Nanobody designs against a strand and helix of acylphosphatase

An isoleucine on an exposed strand of acylphosphatase lay at the heart of the site, between a backbone open to hydrogen bonding and a neighbouring helix. The binder was a nanobody, numbered here sequentially rather than by an antibody scheme. All structures were computed, and every binding outcome was a prediction drawn from them rather than a measurement.

Target: MQLYVLITGRVQGVGFRNFTQLNAKQLGINGYAKNLPNGKVEVVAEGDKSQLDALIALLKEGPRYARVDALEIDERPFTGDYETFGVRY

Starting binder: EVQLQASGGGLVQAGGSLRLSCAASGRTFSTDATAWFRQAPGKEREFVTAILGNTIIMSYTDSVKGRFTISRDNAKNTVYLEMNSLKPEDTAVYYCATSRDSSFFDIREPGEVDYWGQGTQVTVSS

Computed backbone of the complex, before any changes:
């Protein structure tokens, strides 16, 4: 399945996308993390429920200097469009 | 034991707004998952939205995204559903529900809910 996650808080300029990439790769999750112009971080993640639940818990915490205020999560159908987890600009 | 009181339903014209409230007694919402479900006539009860945990985790079904907002007031032990740009297809009985120890995926399933509130009717006329 795929999750679309919008992350609100002090989440840009703190290594959030790299933190997400490293953890997603270890969990076997494909997709991407991207900074949005409105200051949020967008994460697209494809994996199974167990993997995705683990990723949600990590995103809730964030890297050391982030402040994660909210996650807005949308469930989408699996696409198979991702072969790895990337950082997008 | 948790008792849930859902309120704020009513009759509105299409394009209108309503704010539903779900007040709990017996324990706090701050660590629980709280969800809104709705049941239209002749249909099964369906997931609408949820809010989970201390870091606010929000989830919305596609049909209400951008129009509905879930929020929590921990001081009042109350969860709100602010509904804007209402459409006739939003007509249903709205139920609030809570679950202890829910993951993001579990609260979306009616069978994983620990406690149900009584419903409040929302009717949207064209």
């Amino acid at each position: 399945m795929q999750l679309y996650v919008l992350i609100t808080g002090r989440v840009q300029g703190v290594g959030f996308r790299n933190f997400t990439q490293l953890n997603a790769k270890q969990l076997g999750i494909n997709g991407y993390a991207k900074n949005l112009p409105n200051g949020k971080v967008e994460v697209v993640a494809e994996g199974d429920k167990s993997q995705l639940d683990a990723l949600i818990a990590l995103l809730k915490e964030g890297p050391r200097y982030a402040r994660v205020d909210a996650l807005e999560i949308d469930e989408r159908p699996f696409t198979g469009d991702y072969e790895t987890f990337g950082v997008r600009y | 034991e948790v008792q849930l009181q859902a309120s704020g339903g009513g009759l509105v014209q299409a394009g209108g707004s309503l704010r539903l409230s779900c007040a709990a007694s017996g324990r706090t919402f701050s660590t629980d998952a709280t969800a809104w479900f709705r049941q239209a006539p002749g249909k099964e009860r369906e997931f609408v939205t949820a809010i989970l945990g201390n870091t606010i985790i929000m989830s919305y079904t596609d049909s209400v995204k951008g129009r509905f907002t879930i929020s929590r007031d921990n001081a009042k032990n109350t969860v709100y559903l602010e509904m804007n740009s209402l459409k006739p297809e939003d007509t249903a009985v709205y139920y609030c529900a809570t679950s202890r120890d829910s993951s993001f995926f579990d609260i979306r399933e009616p069978g994983e809910v620990d406690y149900w509130g009584q419903g409040t009717q929302v009717t949207v006329s064209s």

The binder's CDR2 loop ran along the target strand from Asp69 to Ile73, while CDR3 reached toward the helix spanning Lys49 to Lys60. Each design was made from the best so far, called the template, and compared with it.

Design 1 carried p.Ile56Pro + p.Met58Ile in CDR2. Binder Ile56 had made backbone hydrogen bonds with target Asp69 and Leu71, and Met58 with Leu71 and Ile73. The binder was predicted to stick better than the starting sequence and became the template. Pro56, lacking an amide hydrogen, kept only the Leu71 pairing, while Ile58 preserved its predecessor's bonds. A stiffer loop and a strand-favouring branched residue may have outweighed the loss.

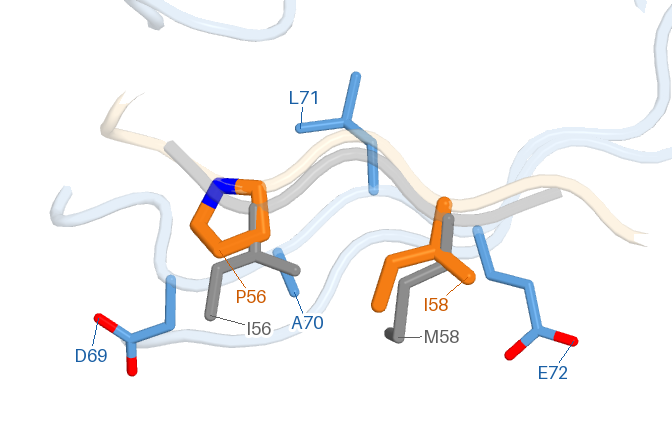
Mutations p.Ile56Pro + p.Met58Ile beside target Asp69 to Glu72, with old side chains gray, new ones orange and target residues blue. Dashes in these pictures mark polar contacts in a single prediction; the text goes by what most predictions agree on, which may be fewer bonds.

Design 2 carried p.Thr55Pro + p.Asp106Gly. Binder Thr55 had rested on target Val68, while Asp106 in CDR3 had no stable partner. It outperformed the template in prediction and replaced it. Pro55 lay against target Lys60, Val68 and Asp69, and Gly106 made no lasting contact. The ring's broader fit could explain the gain, as could removing an acid near an acidic site.

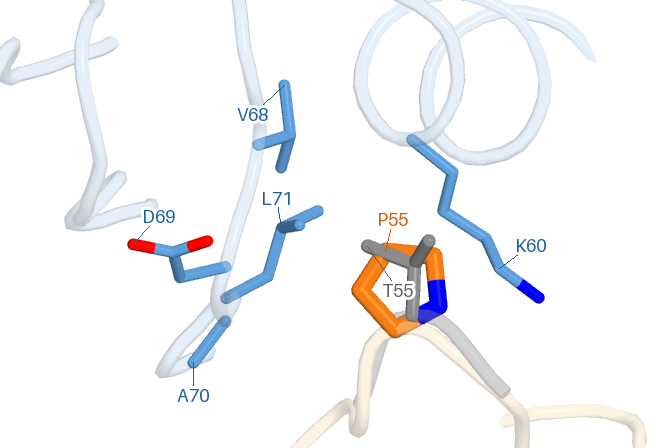
Mutation p.Thr55Pro with target Lys60, Val68 and Asp69.

Design 3 carried p.Ser59Trp, at a CDR2 serine hydrogen-bonded to the backbone of target Ile73. The mutation sharply reduced predicted binding. Tryptophan leaned on Ile73 without that bond, and binder Phe105 lost target Leu3. The large ring probably crowded the paired strands.

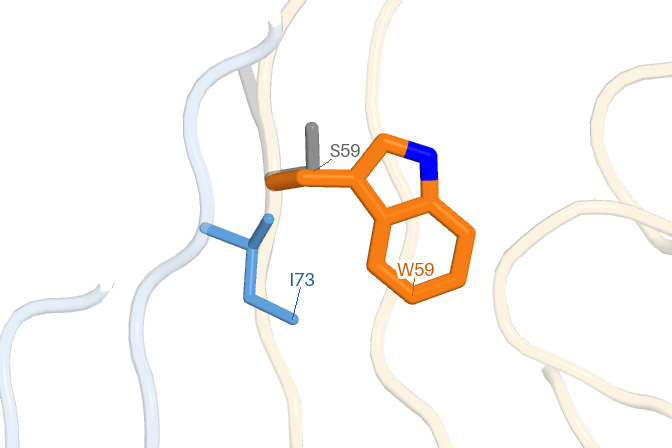
Mutation p.Ser59Trp with target Ile73.

Design 4 carried p.Ile57Val + p.Ser102Asn. Binder Ile57 had touched target Lys60 and Ile73, and Ser102 had no regular contact. The binder was expected to stick about as well as the template, which was retained. Val57 added target Leu71, and the backbones of binder Phe104 and Phe105 bonded to target Asp53, but framework Tyr60 left target Glu72. Gains and losses apparently balanced.

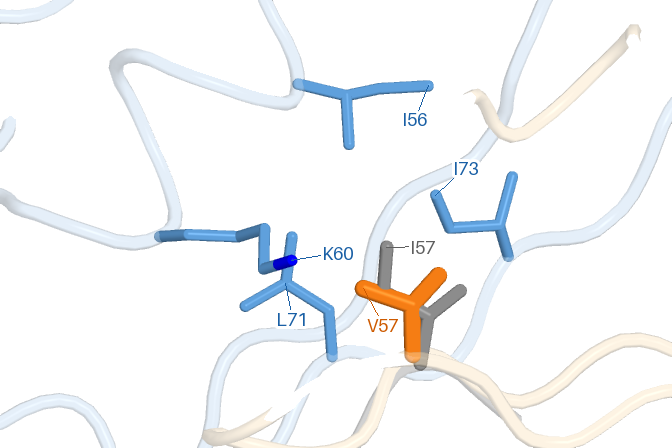
Mutation p.Ile57Val with target Ile56, Lys60, Leu71 and Ile73.

Design 5 carried p.Ile57Val + p.Phe105Leu. Binder Ile57 had met target Lys60 and Ile73, while Phe105 in CDR3 covered Met1, Leu3, Lys49 and Asp53. It underperformed the template in prediction. Val57 added target Ile56 and Leu71, but Leu105 missed Leu3. In this loop arrangement, leucine may have left the ring's space underfilled.

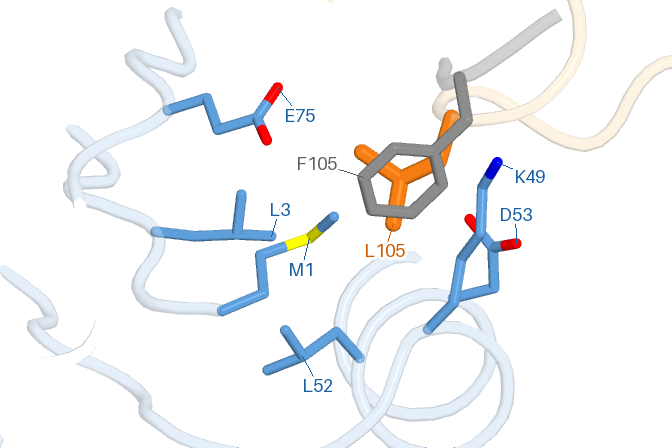
Mutation p.Phe105Leu with target Met1, Leu3, Lys49 and Asp53.

Design 6 carried p.Asn54Ser + p.Pro55Thr + p.Ile58Lys + p.Pro110Glu. Binder Asn54 had grazed target Lys60, Pro55 had sat on Lys60, Val68 and Asp69, Ile58 had paired with the strand, and Pro110 had no firm contact. Together the mutations greatly reduced computed binding. The binder shifted, with Ser54 disengaged and Thr55 only skimming the target, although Lys58 kept the backbone bonds. Losing prolines may have loosened the loops.

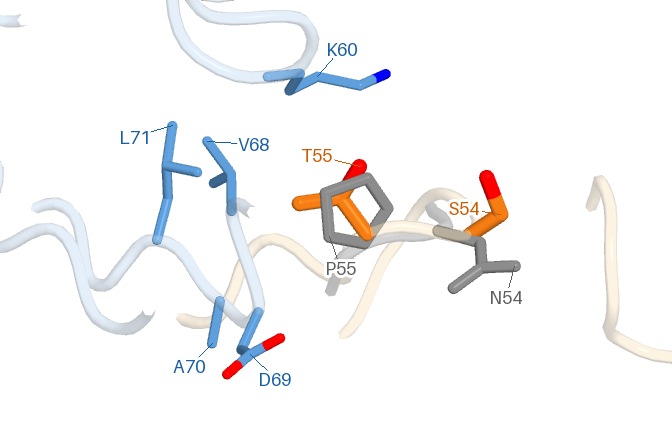
Mutations p.Asn54Ser + p.Pro55Thr with target Lys60 and Val68 to Leu71.

Design 7 carried p.Pro55Thr + p.Phe104Tyr + p.Phe105Leu + p.Ile107Val. Binder Pro55 had lain by target Val68, Phe104 on Ile56 and Ile73, and Phe105 on the patch around Leu3, with Ile107 unengaged. The binder was predicted to stick far worse than the template. Tyr104 held both isoleucines, but Thr55 met only target Ala70, and Leu105 only Met1 and Lys49. Thinner packing in both loops was a plausible cause.

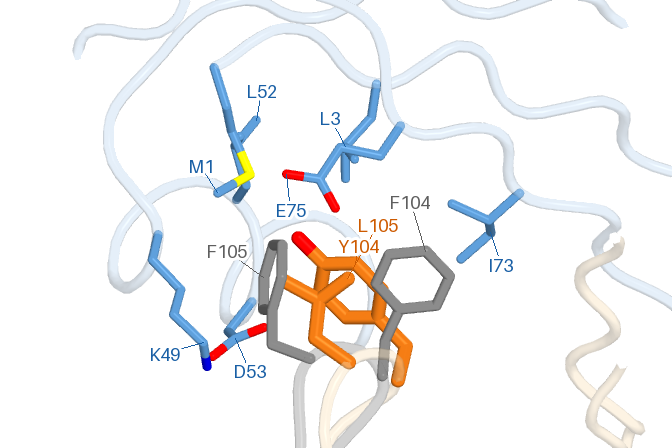
Mutations p.Phe104Tyr + p.Phe105Leu with target Met1, Leu3, Lys49 and Ile73.

Design 8 carried p.Ile57Met + p.Phe104Tyr, at binder residues that shared target Ile73 and also touched Lys60 and Ile56, respectively. It fell far short of the template in prediction. Met57 added target Ile56 and Leu71, and Tyr104 reached Glu75, while binder Phe105 lost Leu3. The longer side chains may have competed for room despite touching more of the target.

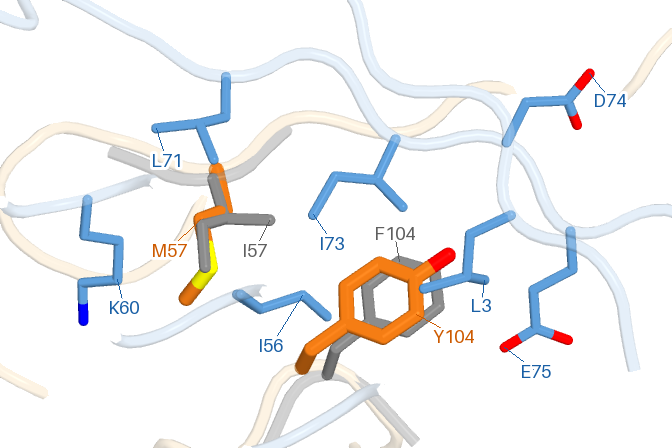
Mutations p.Ile57Met + p.Phe104Tyr with target Ile56, Leu71, Ile73 and Glu75.

Design 9 carried p.Phe104Val + p.Arg108Leu in CDR3. Binder Phe104 had covered target Ile56 and Ile73, and Arg108 had brushed Glu75. The pair cut predicted binding severely. No reliable complex emerged, so contacts could not explain the result, though valine was perhaps too short to replace the ring.

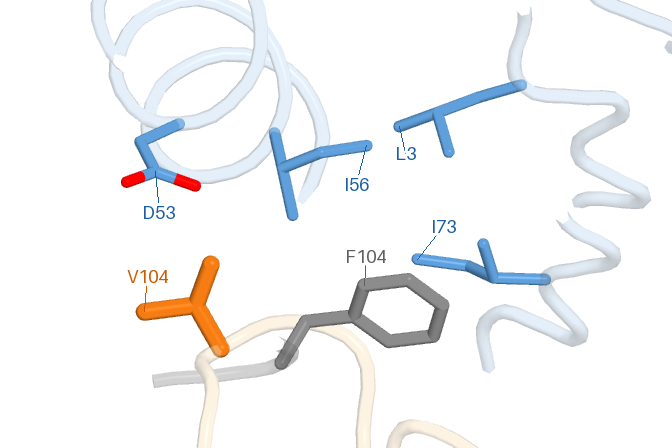
Mutation p.Phe104Val with target Leu3, Asp53, Ile56 and Ile73.

Design 10 carried p.Phe104Tyr alone, at the ring over target Ile56 and Ile73. The binder was expected to stick about as well as the template and was not adopted. Tyrosine kept both isoleucines and hydrogen-bonded to target Glu75, perhaps offsetting binder Phe105's loss of Leu3. This implicated Met57 in the decline of design 8, at least alongside Tyr104.

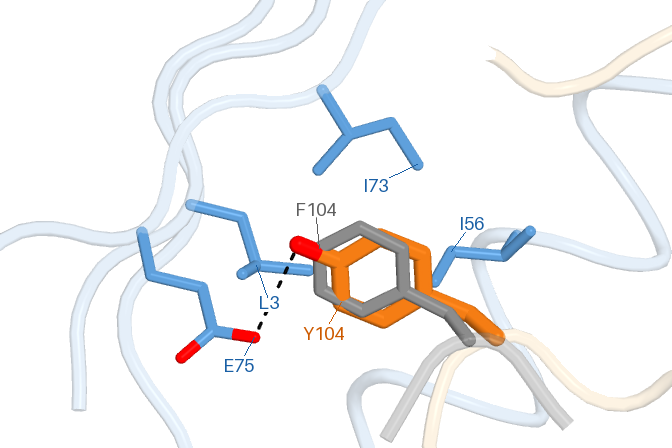
Mutation p.Phe104Tyr with target Leu3, Ile56, Ile73 and Glu75.

Design 11 carried p.Ile57Tyr + p.Ile58Val. Binder Ile57 had touched target Lys60 and Ile73, and Ile58 had bonded to the backbone of Leu71 and Ile73. It badly underperformed the template in prediction. The binder could not be placed with confidence. Crowding by Tyr57 seemed likelier than harm from the conservative Val58, but neither was tried alone.

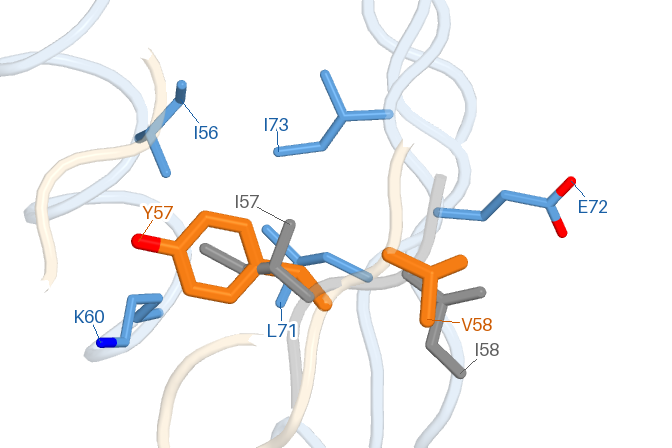
Mutations p.Ile57Tyr + p.Ile58Val with target Ile56, Lys60 and Leu71 to Ile73.

Design 12 carried p.Pro55Thr + p.Phe105Leu + p.Arg108Leu + p.Glu109Asn. Binder Pro55 had lain by target Val68, Phe105 around Leu3 and Arg108 loosely by Glu75, while Glu109 had no stable partner. The combination reduced modelled binding. Leu105 settled along the target helix, and binder Ser103 and Glu112 bonded to target Asp53 and Lys49, respectively. However, Thr55 met only target Ala70, binder Ile57 lost Lys60, and Tyr60 lost Glu72. These losses apparently outweighed the CDR3 gains.

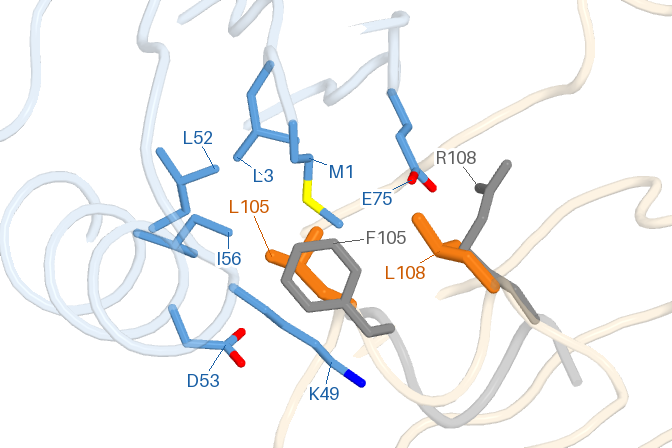
Mutations p.Phe105Leu + p.Arg108Leu with target Leu3, Lys49, Leu52, Asp53, Ile56 and Glu75.

Design 13 carried p.Asn54Leu + p.Ser103Arg + p.Phe105Ile + p.Arg108Pro. Binder Asn54, Ser103 and Arg108 had lightly touched target Lys60, Asp53 and Glu75, respectively, and Phe105 had covered the Leu3 patch. The binder was predicted to stick much worse than the template. With no dependable structure, the cause remained open, though CDR3 may have changed shape.

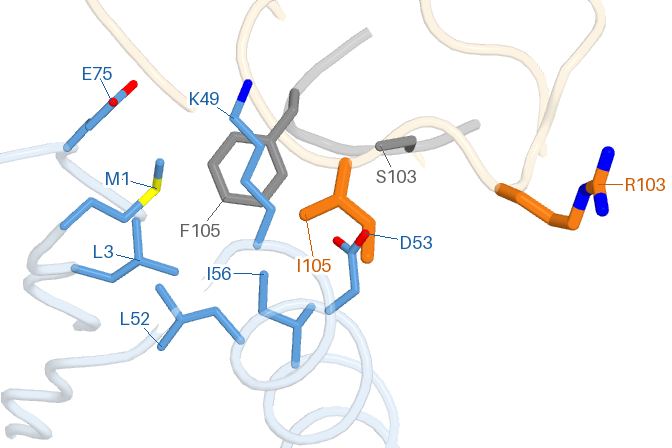
Mutations p.Ser103Arg + p.Phe105Ile, laid onto the template's pose, with target Leu3, Lys49, Asp53 and Ile56.

Design 14 carried p.Ile57Val + p.Ser102Asn + p.Phe104Tyr + p.Phe105Leu. Binder Ile57 had met target Lys60 and Ile73, Phe104 had covered Ile56 and Ile73, and Phe105 the Leu3 patch, with Ser102 unengaged. It outperformed the template in prediction and took its place.

Tyr104 moved onto target Ile56, Ala57 and Lys60, hydrogen-bonding to Lys60 and, through its backbone, to Asp53. Leu105 lay against target Leu3, Lys49, Leu52, Asp53 and Ile56, with a backbone bond to Lys49. Val57 added target Ile56 and Leu71, binder Ser59 rested on Ile73, and Ser103 bonded to Asp53, while Asn102 stayed free. Each mutation had appeared earlier without a gain, so together they probably let CDR3 reseat on the helix.

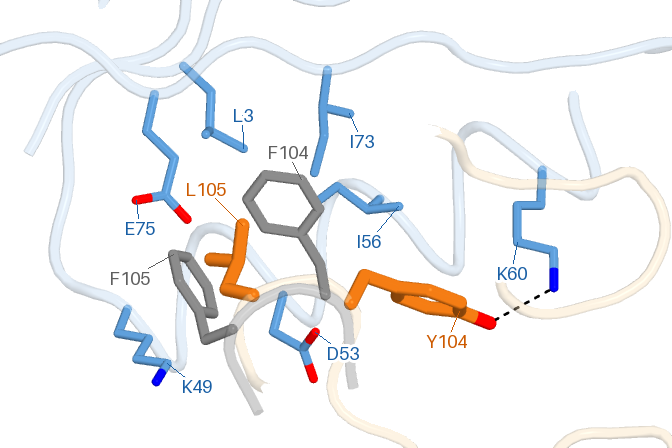
Mutations p.Phe104Tyr + p.Phe105Leu with target Leu3, Lys49, Asp53, Ile56 and Lys60.

Design 15 carried p.Leu105Gln, at the leucine lying between target Leu3 and the helix. The mutation strongly reduced predicted binding. Glutamine abandoned that patch for a hydrogen bond to target Glu75. Binder Tyr104 shifted toward target Leu3 and Ile73, and Val57 and Ser59 lost packing. A polar amide was apparently a poor substitute for the hydrophobic anchor.

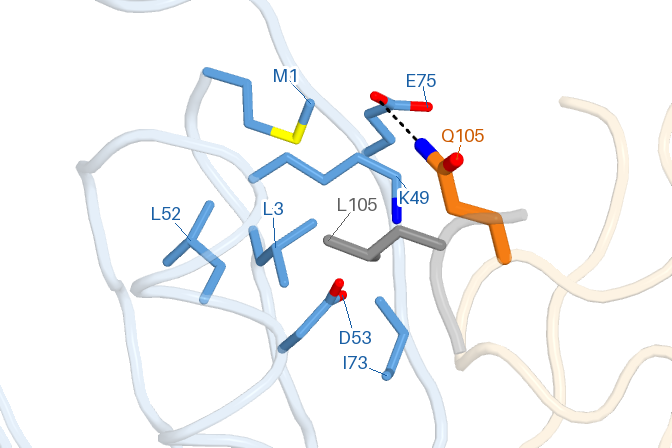
Mutation p.Leu105Gln with target Leu3, Lys49, Leu52, Asp53 and Glu75.

Design 16 carried p.Leu52Gln, at a CDR2 position without lasting target contact. The binder was expected to stick better than the template and replaced it. Gln52 also stayed clear of the target, so the contacts did not explain the gain.

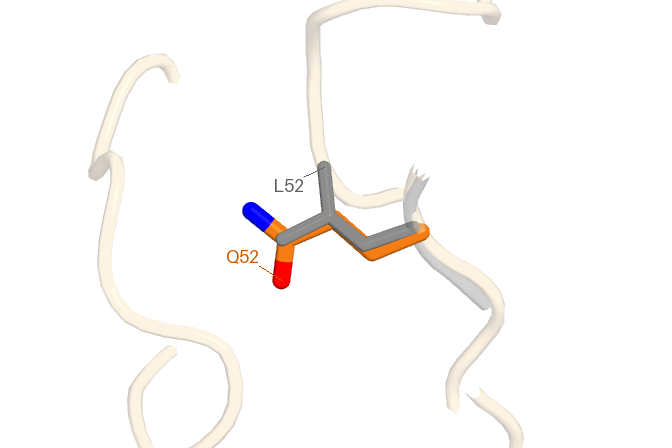
Mutation p.Leu52Gln, with no target residue near enough to draw.

Design 17 carried p.Asn54Arg + p.Pro56Leu + p.Ser103Ile + p.Tyr104Asp. Binder Asn54 had grazed target Lys60, Pro56 had touched Ala70 and paired with Leu71, and Ser103 and Tyr104 had bonded to Asp53, with the ring on the helix. It trailed far behind the template in prediction. No trustworthy placement was found. Losing the serine hydroxyl and exchanging the ring for an acid near target Asp53 were plausible contributors.

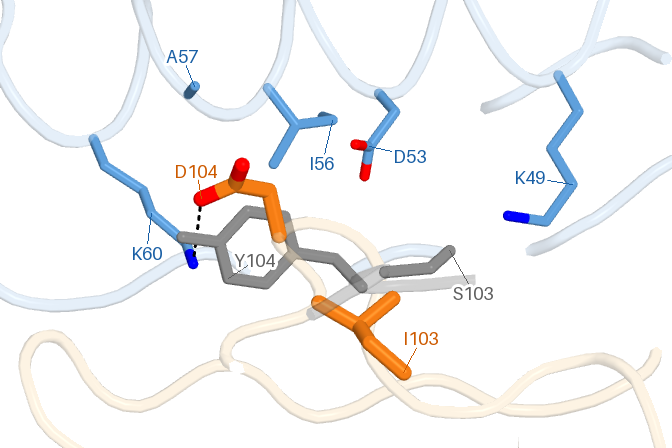
Mutations p.Ser103Ile + p.Tyr104Asp with target Asp53, Ile56, Ala57 and Lys60.

Design 18 carried p.Ile58Lys + p.Arg108Tyr. Binder Ile58 had paired with target Leu71 and Ile73, and Arg108 had formed a salt bridge with Glu75. The mutations greatly reduced computed binding. Lys58 kept the backbone bonds, but Tyr108 merely brushed target Ile73 and Glu75. The lost charge pair, lysine's weaker strand preference, or both may have been responsible.

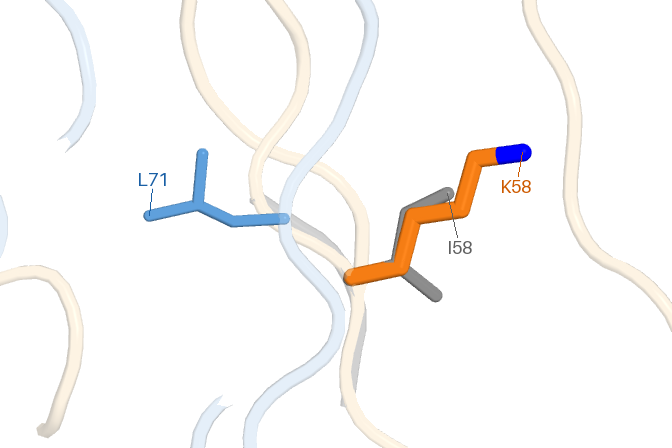
Mutation p.Ile58Lys with target Leu71.

Design 16 was the best overall, with a confidently modelled interface and far better predicted binding than the start. It accumulated the mutations of designs 1, 2, 14 and 16.

Final binder: EVQLQASGGGLVQAGGSLRLSCAASGRTFSTDATAWFRQAPGKEREFVTAIQGNPPVISYTDSVKGRFTISRDNAKNTVYLEMNSLKPEDTAVYYCATSRDNSYLGIREPGEVDYWGQGTQVTVSS

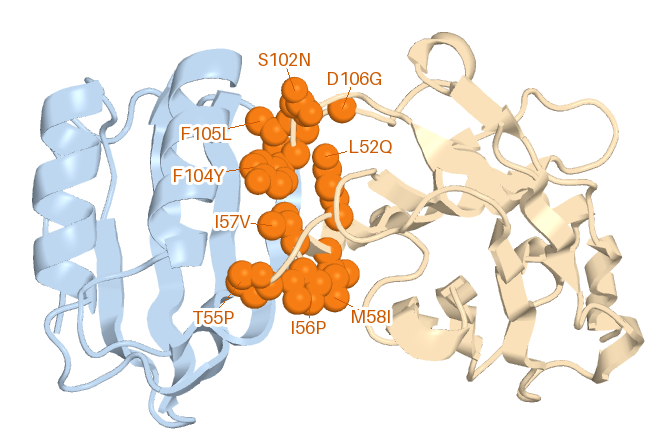
The final complex, with the target pale blue, the binder pale orange and side chains differing from the start as orange spheres.

Along the target strand, the predictions favoured backbone pairing with Leu71 and Ile73, supported by binder Pro55, Pro56 and Ile58, although their contributions were never separated. They preferred a compact branched side chain at binder position 57, between target Ile56, Lys60, Leu71 and Ile73, and serine over tryptophan at 59. Along the helix, they favoured binder Ser103 bonding to target Asp53, an aromatic at 104 and a hydrophobic residue at 105. The Tyr104 and Leu105 pair improved predicted binding only alongside Val57 and Asn102. At the acidic rim, binder Lys65 and Arg108 paired with target Asp74 and Glu75, while binder Asp62 remained close to the like charge of Asp74.

The predictions argued against bulk at binder position 59 and glutamine at 105. With less certainty, because other mutations came along, they also disfavoured longer side chains at 57, threonine restored at 55, lysine at 58, and removal of the ring at 104 or the positive charge at 108.